Researcher: The binder covers a surface of a Lactobacillales phage N-6-adenine-methyltransferase made up of its N-terminal segment and several loops and helical residues. The target sequence is: MSLSYKAIMTSDNQDWETPQELFDNLNNEFDFELDAFASDKNAKCKHFFTERDDAFQQDWTKYKSIFINPPYTSKVQDEVLKKINDTISSNWMGVIVLLIPARTDTKRWHDYIFNKADDIRFIKGRLRFEVDGIPRGSSTFPSAVIVYDLRNKEEVAE

The starting design, a 94-residue minibinder, is: QSDEEKAVAAFEKFLDIVFAYIEENNLELDHDFKKDDLIEALEDYKEAGGDPSMDGLVIESFRFGMDVLNQIQGITDEDYEDLKEAFVDLLLNI

Predicted complex (target, then binder):
Amino acid sequence: MSLSYKAIMTSDNQDWETPQELFDNLNNEFDFELDAFASDKNAKCKHFFTERDDAFQQDWTKYKSIFINPPYTSKVQDEVLKKINDTISSNWMGVIVLLIPARTDTKRWHDYIFNKADDIRFIKGRLRFEVDGIPRGSSTFPSAVIVYDLRNKEEVAE
Amino acid sequence: QSDEEKAVAAFEKFLDIVFAYIEENNLELDHDFKKDDLIEALEDYKEAGGDPSMDGLVIESFRFGMDVLNQIQGITDEDYEDLKEAFVDLLLNI
Repeated sequence: MSLSYKAIMTSDNQDWETPQELFDNLNNEFDFELDAFASDKNAKCKHFFTERDDAFQQDWTKYKSIFINPPYTSKVQDEVLKKINDTISSNWMGVIVLLIPARTDTKRWHDYIFNKADDIRFIKGRLRFEVDGIPRGSSTFPSAVIVYDLRNKEEVAE
Repeated sequence: QSDEEKAVAAFEKFLDIVFAYIEENNLELDHDFKKDDLIEALEDYKEAGGDPSMDGLVIESFRFGMDVLNQIQGITDEDYEDLKEAFVDLLLNI
């Protein structure tokens, strides 16, 4: 049997969704208002941005609890971390939870995660990201959950 | 040549194309990968035998290759899609 173009393309990492069990556990803890990188089919929160909405053009400060599982290209990971940094550097008093590859030796980890995040949770094993709610094979990279928690921080007077 | 060996050979050809592209355009990867380490990682993929068919081996090879493409800093959208399609063509012809 020959493998089809369609079968290969459905395994593309760009379409992978957060494992539901992982999301549910984090949501029990953080009660997310926004799923920042979703589709109409796979959104996990009442409020969500699709690709057409373009999360980078949206005001994230409208939401008190934000879940982020973005595409994992180099460009998008950097843009997400820059947007998070802008958000947490404002007067915003919420929480952002980011699911990202745990490639800790990269510049983006040292620039935006180490010494900036309030919690870094390394996932044991390799996540099985989902397509249409069905777990697929194990990811080729380790994962971490990054927490930026500004809910209990008091605004510093200047 | 076994089905596994064919899939690994396609992956190796793809890595040659990717590293040539990176060198030609003076780009970098997020992580300092070596080609041989990536090939070894694919060869150590024991779960390809969970579906021992050629289809299972092709899909896992594709996932490893896409992970490499996703780490190229400064790649244009056009070149990303061109490299992806080149890899799909390699995989479909094994």

Modeller: Every structure here is computed, and every verdict on binding comes from a prediction of the interface, not a measurement. Each round compares one binder mutation with the template, the best design so far.

Researcher: Is D30E predicted to strengthen or weaken binding?

Modeller: It is predicted to weaken it. D30, in a binder loop, hydrogen-bonds to target S74 and forms a salt bridge with target R108. Glutamate keeps the charge but is one carbon longer, which may spoil that fit. The variant cannot be placed reliably, so its contacts are unknown.

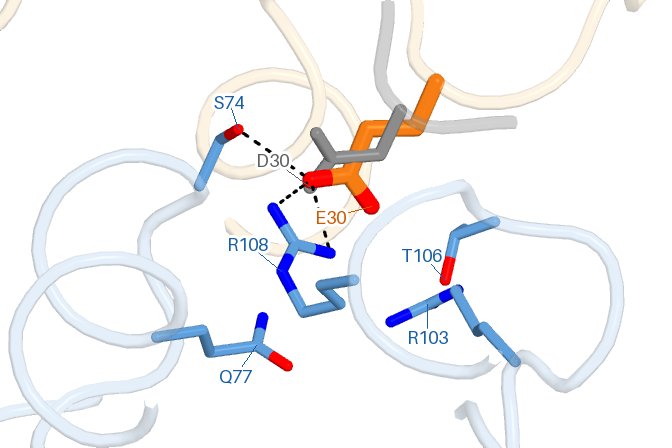
D30E near target S74, R103 and R108, with the old side chain gray, the new one orange and target residues blue. The close-ups each come from a single predicted structure, whose polar contacts are dashed; the description keeps to bonds found in a majority of the models.

Researcher: Tell me whether M66V raises binding.

Modeller: It does in the prediction, so it joins the template. On binder helix 3, methionine only grazes target D12, whereas the compact valine rests against it. Binder F33, D44 and F62 gain contacts with target R103, R126 and M9 respectively, while losses include binder D67's hydrogen bond to target T140. The smaller side chain may let the binder settle better overall.

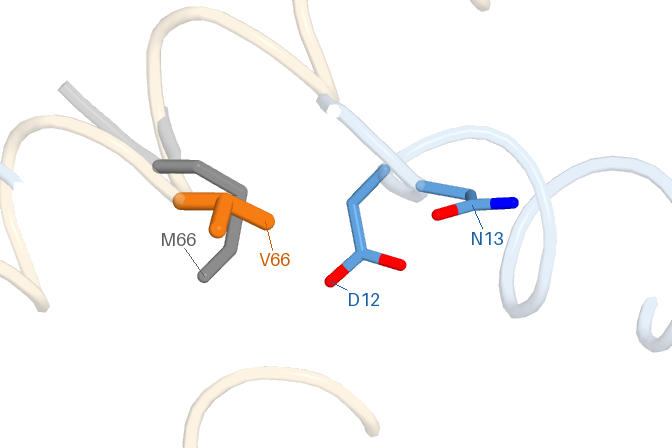
M66V beside target D12 and N13.

Researcher: Should I expect D30F to boost binding?

Modeller: No, expect a steep decline. Phenylalanine can supply neither aspartate's hydrogen bond to target S74 nor its charge pairing with target R108. That is a likely cause, though there is no trustworthy structure to check it against.

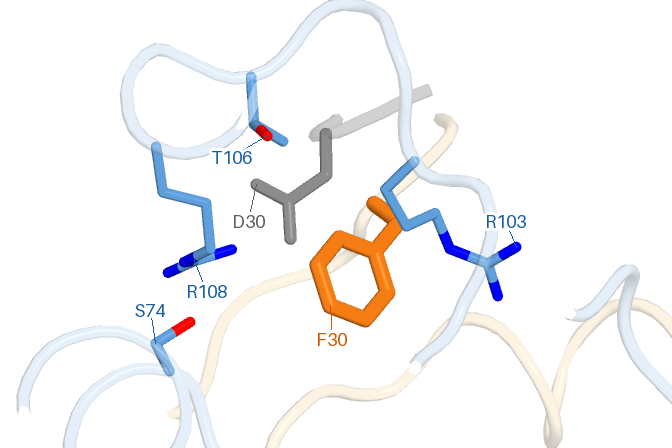
D30F with target S74, R103, T106 and R108.

Researcher: Does H31K make the binder bind better?

Modeller: No, predicted binding is far worse. The loop histidine lies against target R103 and D105 and hydrogen-bonds to the latter. Lysine makes a salt bridge with D105, but both it and binder F33 lose touch with R103. A positive charge may be unwelcome so near that arginine.

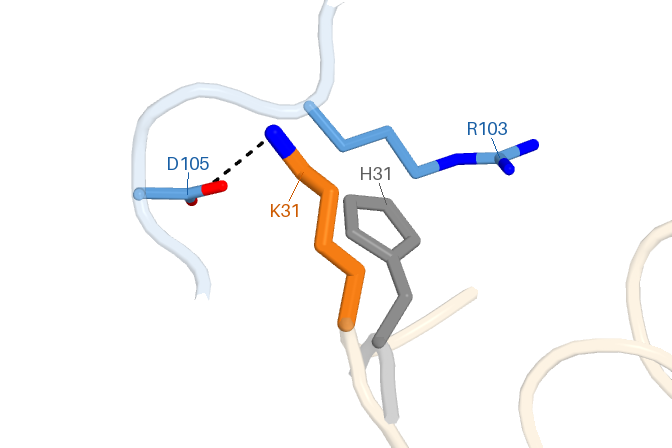
H31K beside target R103 and D105.

Researcher: Would H31Y bind any differently from the template?

Modeller: No, essentially no differently in the model, so histidine stays. Tyrosine gives up the hydrogen bond but still lies against target R103 and D105. Taken with lysine, this suggests that a flat ring matters more here than a polar link to D105.

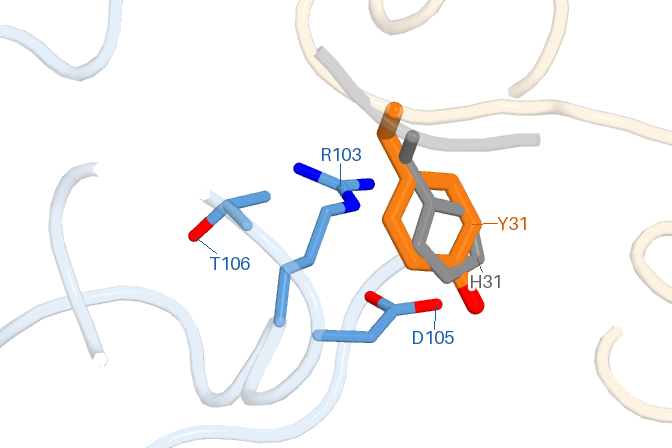
H31Y with target R103, D105 and T106.

Researcher: Is D89V predicted to strengthen or weaken binding?

Modeller: Neither; predicted binding stays about the same. D89, on binder helix 4, only brushes target Y5, and valine makes no lasting contact, so there seems little to lose.

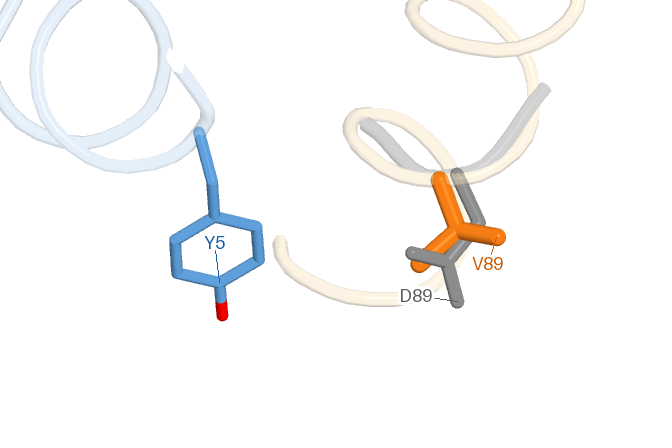
D89V near target Y5.

Researcher: Say whether D89T raises binding.

Modeller: It doesn't; computed binding is flat. Threonine skims target Y5 much as aspartate does. Binder R63 gains contacts with target S138 and T140, and binder N70 stops touching target T73, with no net benefit. The template keeps D89.

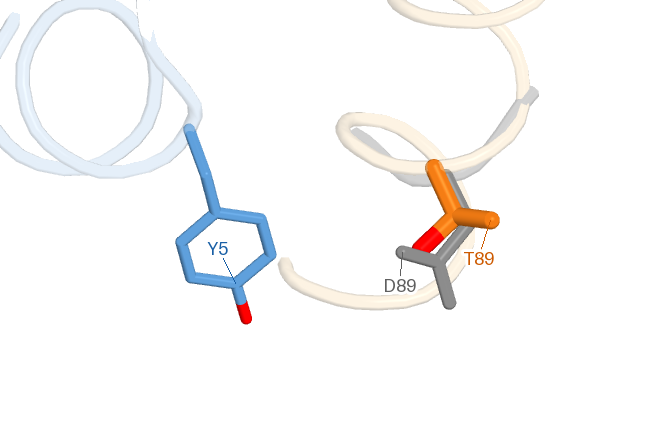
D89T near target Y5.

Researcher: Should I expect a boost from V88R?

Modeller: No, expect a large drop. V88, on binder helix 4, nestles against target Y5, I8 and M9, a hydrophobic patch. Arginine keeps I8 and M9 but loses Y5, and binder M54 and D55 lose contacts at the target's N-terminus. A long, charged side chain probably suits this patch poorly.

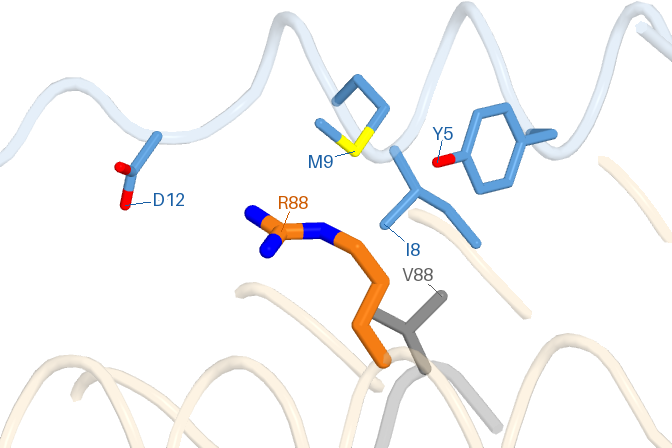
V88R with target Y5, I8, M9 and D12.

Researcher: Does I59Y improve binding?

Modeller: No, it is predicted to bind far worse. I59, on binder helix 3, fits against target L3, I8 and S11, while tyrosine touches only S11. Contacts made by binder H31, F33 and D55 also disappear, suggesting that the bulky ring shifts the whole binder.

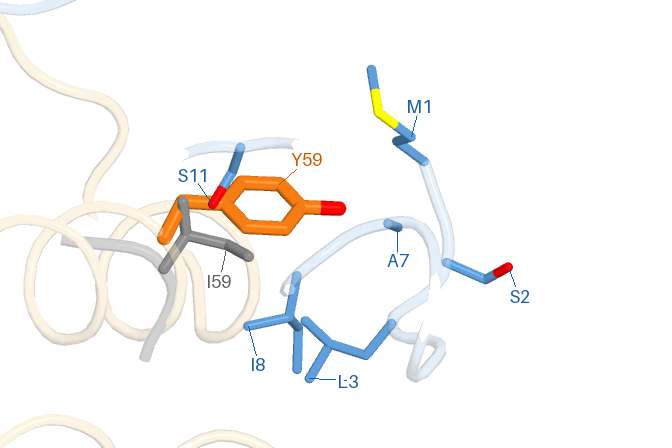
I59Y among target residues including L3, A7, I8 and S11.

Researcher: Would D55I leave binding any different?

Modeller: Yes, weaker in the prediction. D55, on binder helix 3, touches target M1, S2 and L3 and hydrogen-bonds to both the backbone and side chain of S2. Isoleucine still touches M1 and S2, but its nonpolar side chain cannot form those bonds. New contacts from binder L92 to target L3 and S4 apparently do not compensate.

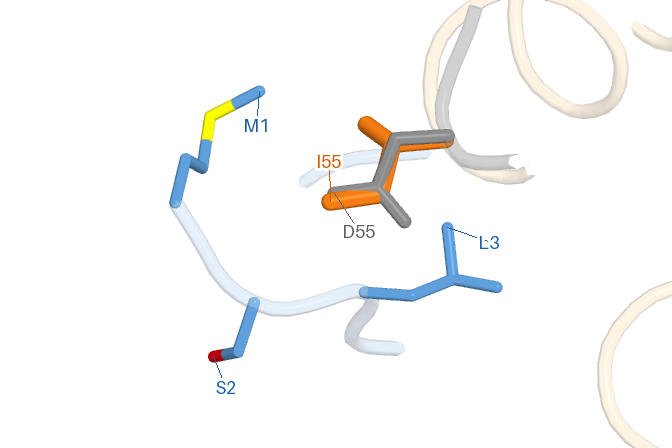
D55I beside target M1, S2 and L3.

Researcher: Is Q73Y predicted to strengthen or weaken binding?

Modeller: It is predicted to weaken it greatly. Q73, in a binder loop, makes only glancing contact with target S74, D78 and R108, and the tyrosine variant has no dependable bound arrangement. The contacts don't explain so large a loss.

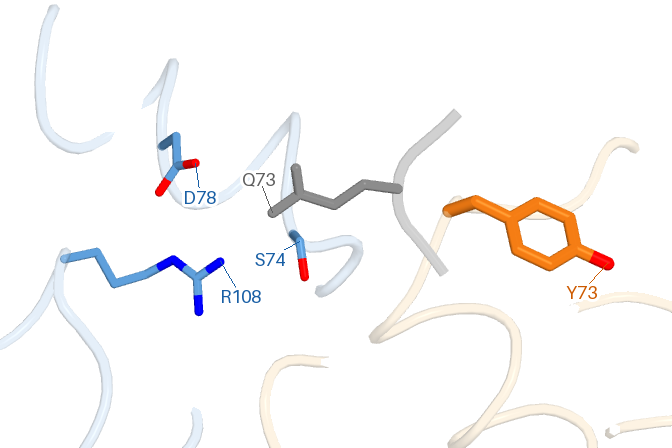
Q73Y near target S74, D78 and R108.

Researcher: Tell me whether V88I raises binding.

Modeller: It doesn't; it lowers predicted binding. Isoleucine meets target Y5, I8 and M9 just as valine does, but binder I59 loses target I8 and S11, and binder E85 loses target M9. Even one extra carbon may hold neighbouring side chains away from the target.

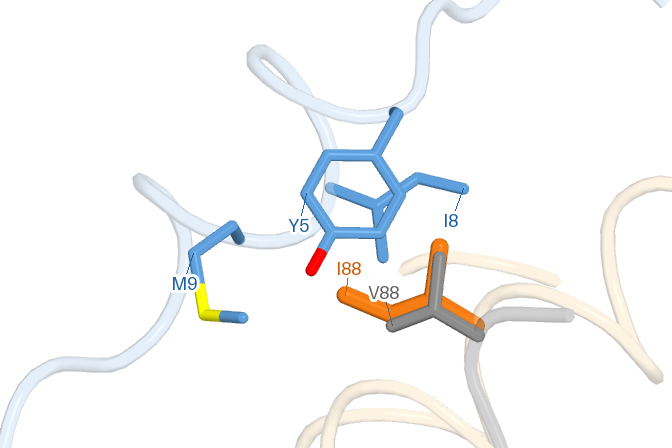
V88I with target Y5, I8 and M9.

Researcher: Should I expect I59S to boost binding?

Modeller: No, expect a sharp decline. Small, polar serine trades isoleucine's contacts with target L3, I8 and S11 for target A7, and the salt bridge from binder D44 to target R126 goes too. With tyrosine also faring badly, the position appears to need a medium-sized hydrophobic residue.

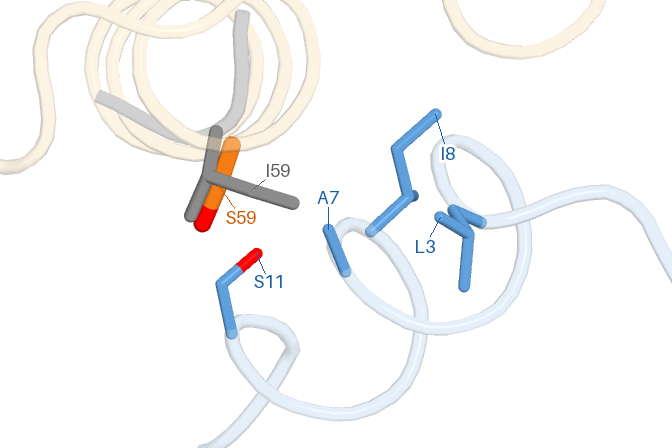
I59S with target L3, A7, I8 and S11.

Researcher: Does D55E make it bind better?

Modeller: No, it is modelled to bind worse. Glutamate keeps the charge and touches target M1 and L3, but loses the hydrogen bonds to target S2. Isoleucine loses them too, so aspartate's short polar reach is probably what counts.

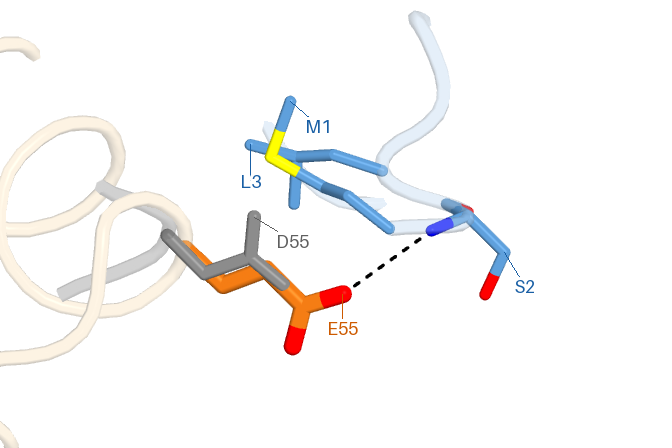
D55E beside target M1, S2 and L3.

Researcher: Would E60Y bind any differently from the template?

Modeller: Yes, more strongly by prediction, so the mutation is kept. E60, on binder helix 3, hardly reaches target T140. Tyrosine lies against T140 and hydrogen-bonds to the backbone of target S139, while binder D67 regains its hydrogen bond to T140. A ring tipped with a hydroxyl seems to suit this target loop by offering both packing surface and a polar partner.

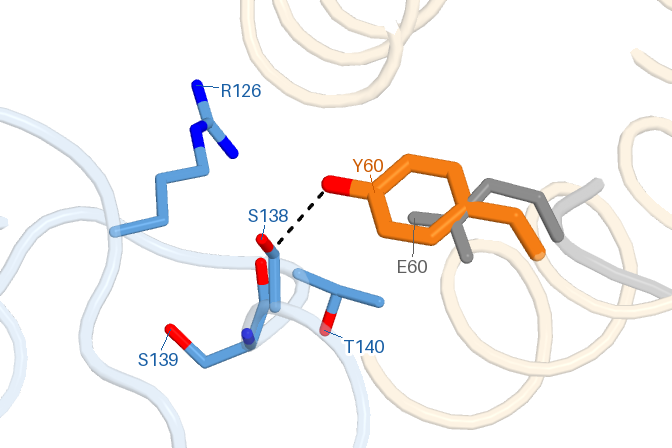
E60Y with target R126, S138, S139 and T140.

Researcher: Which design ranks highest across the rounds?

Modeller: The one carrying M66V and E60Y, which is predicted to bind far better than the start, with a confidently modelled interface: QSDEEKAVAAFEKFLDIVFAYIEENNLELDHDFKKDDLIEALEDYKEAGGDPSMDGLVIYSFRFGVDVLNQIQGITDEDYEDLKEAFVDLLLNI

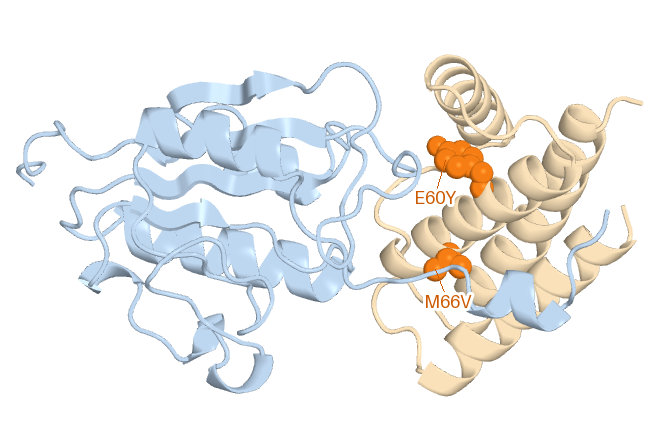
The final complex, with the target pale blue, the binder pale orange and the side chains changed by M66V and E60Y as orange spheres.

Researcher: What does this target want from a binder?

Modeller: The predictions favor closely sized hydrophobic side chains against target L3, Y5, I8 and M9, especially binder I59 and V88, supported by V58, F62 and L92. They favor aspartate at binder position 30, facing target S74 and R108, and at 55, facing target S2. Histidine or tyrosine serves at binder position 31, compact valine at 66 beside target D12, and tyrosine at 60 against target S139 and T140. Binder D44, D67 and K84 add salt bridges to target R126, R103 and D12, though no mutation tests them.

On the binder, the predictions argue against replacing the aspartates at 30 and 55, even with glutamate, and against positive charge at 31 or 88, extra bulk at 59, 73 or 88, and a small polar residue at 59. Position 89, at the edge of the interface, accepts valine or threonine with little predicted effect.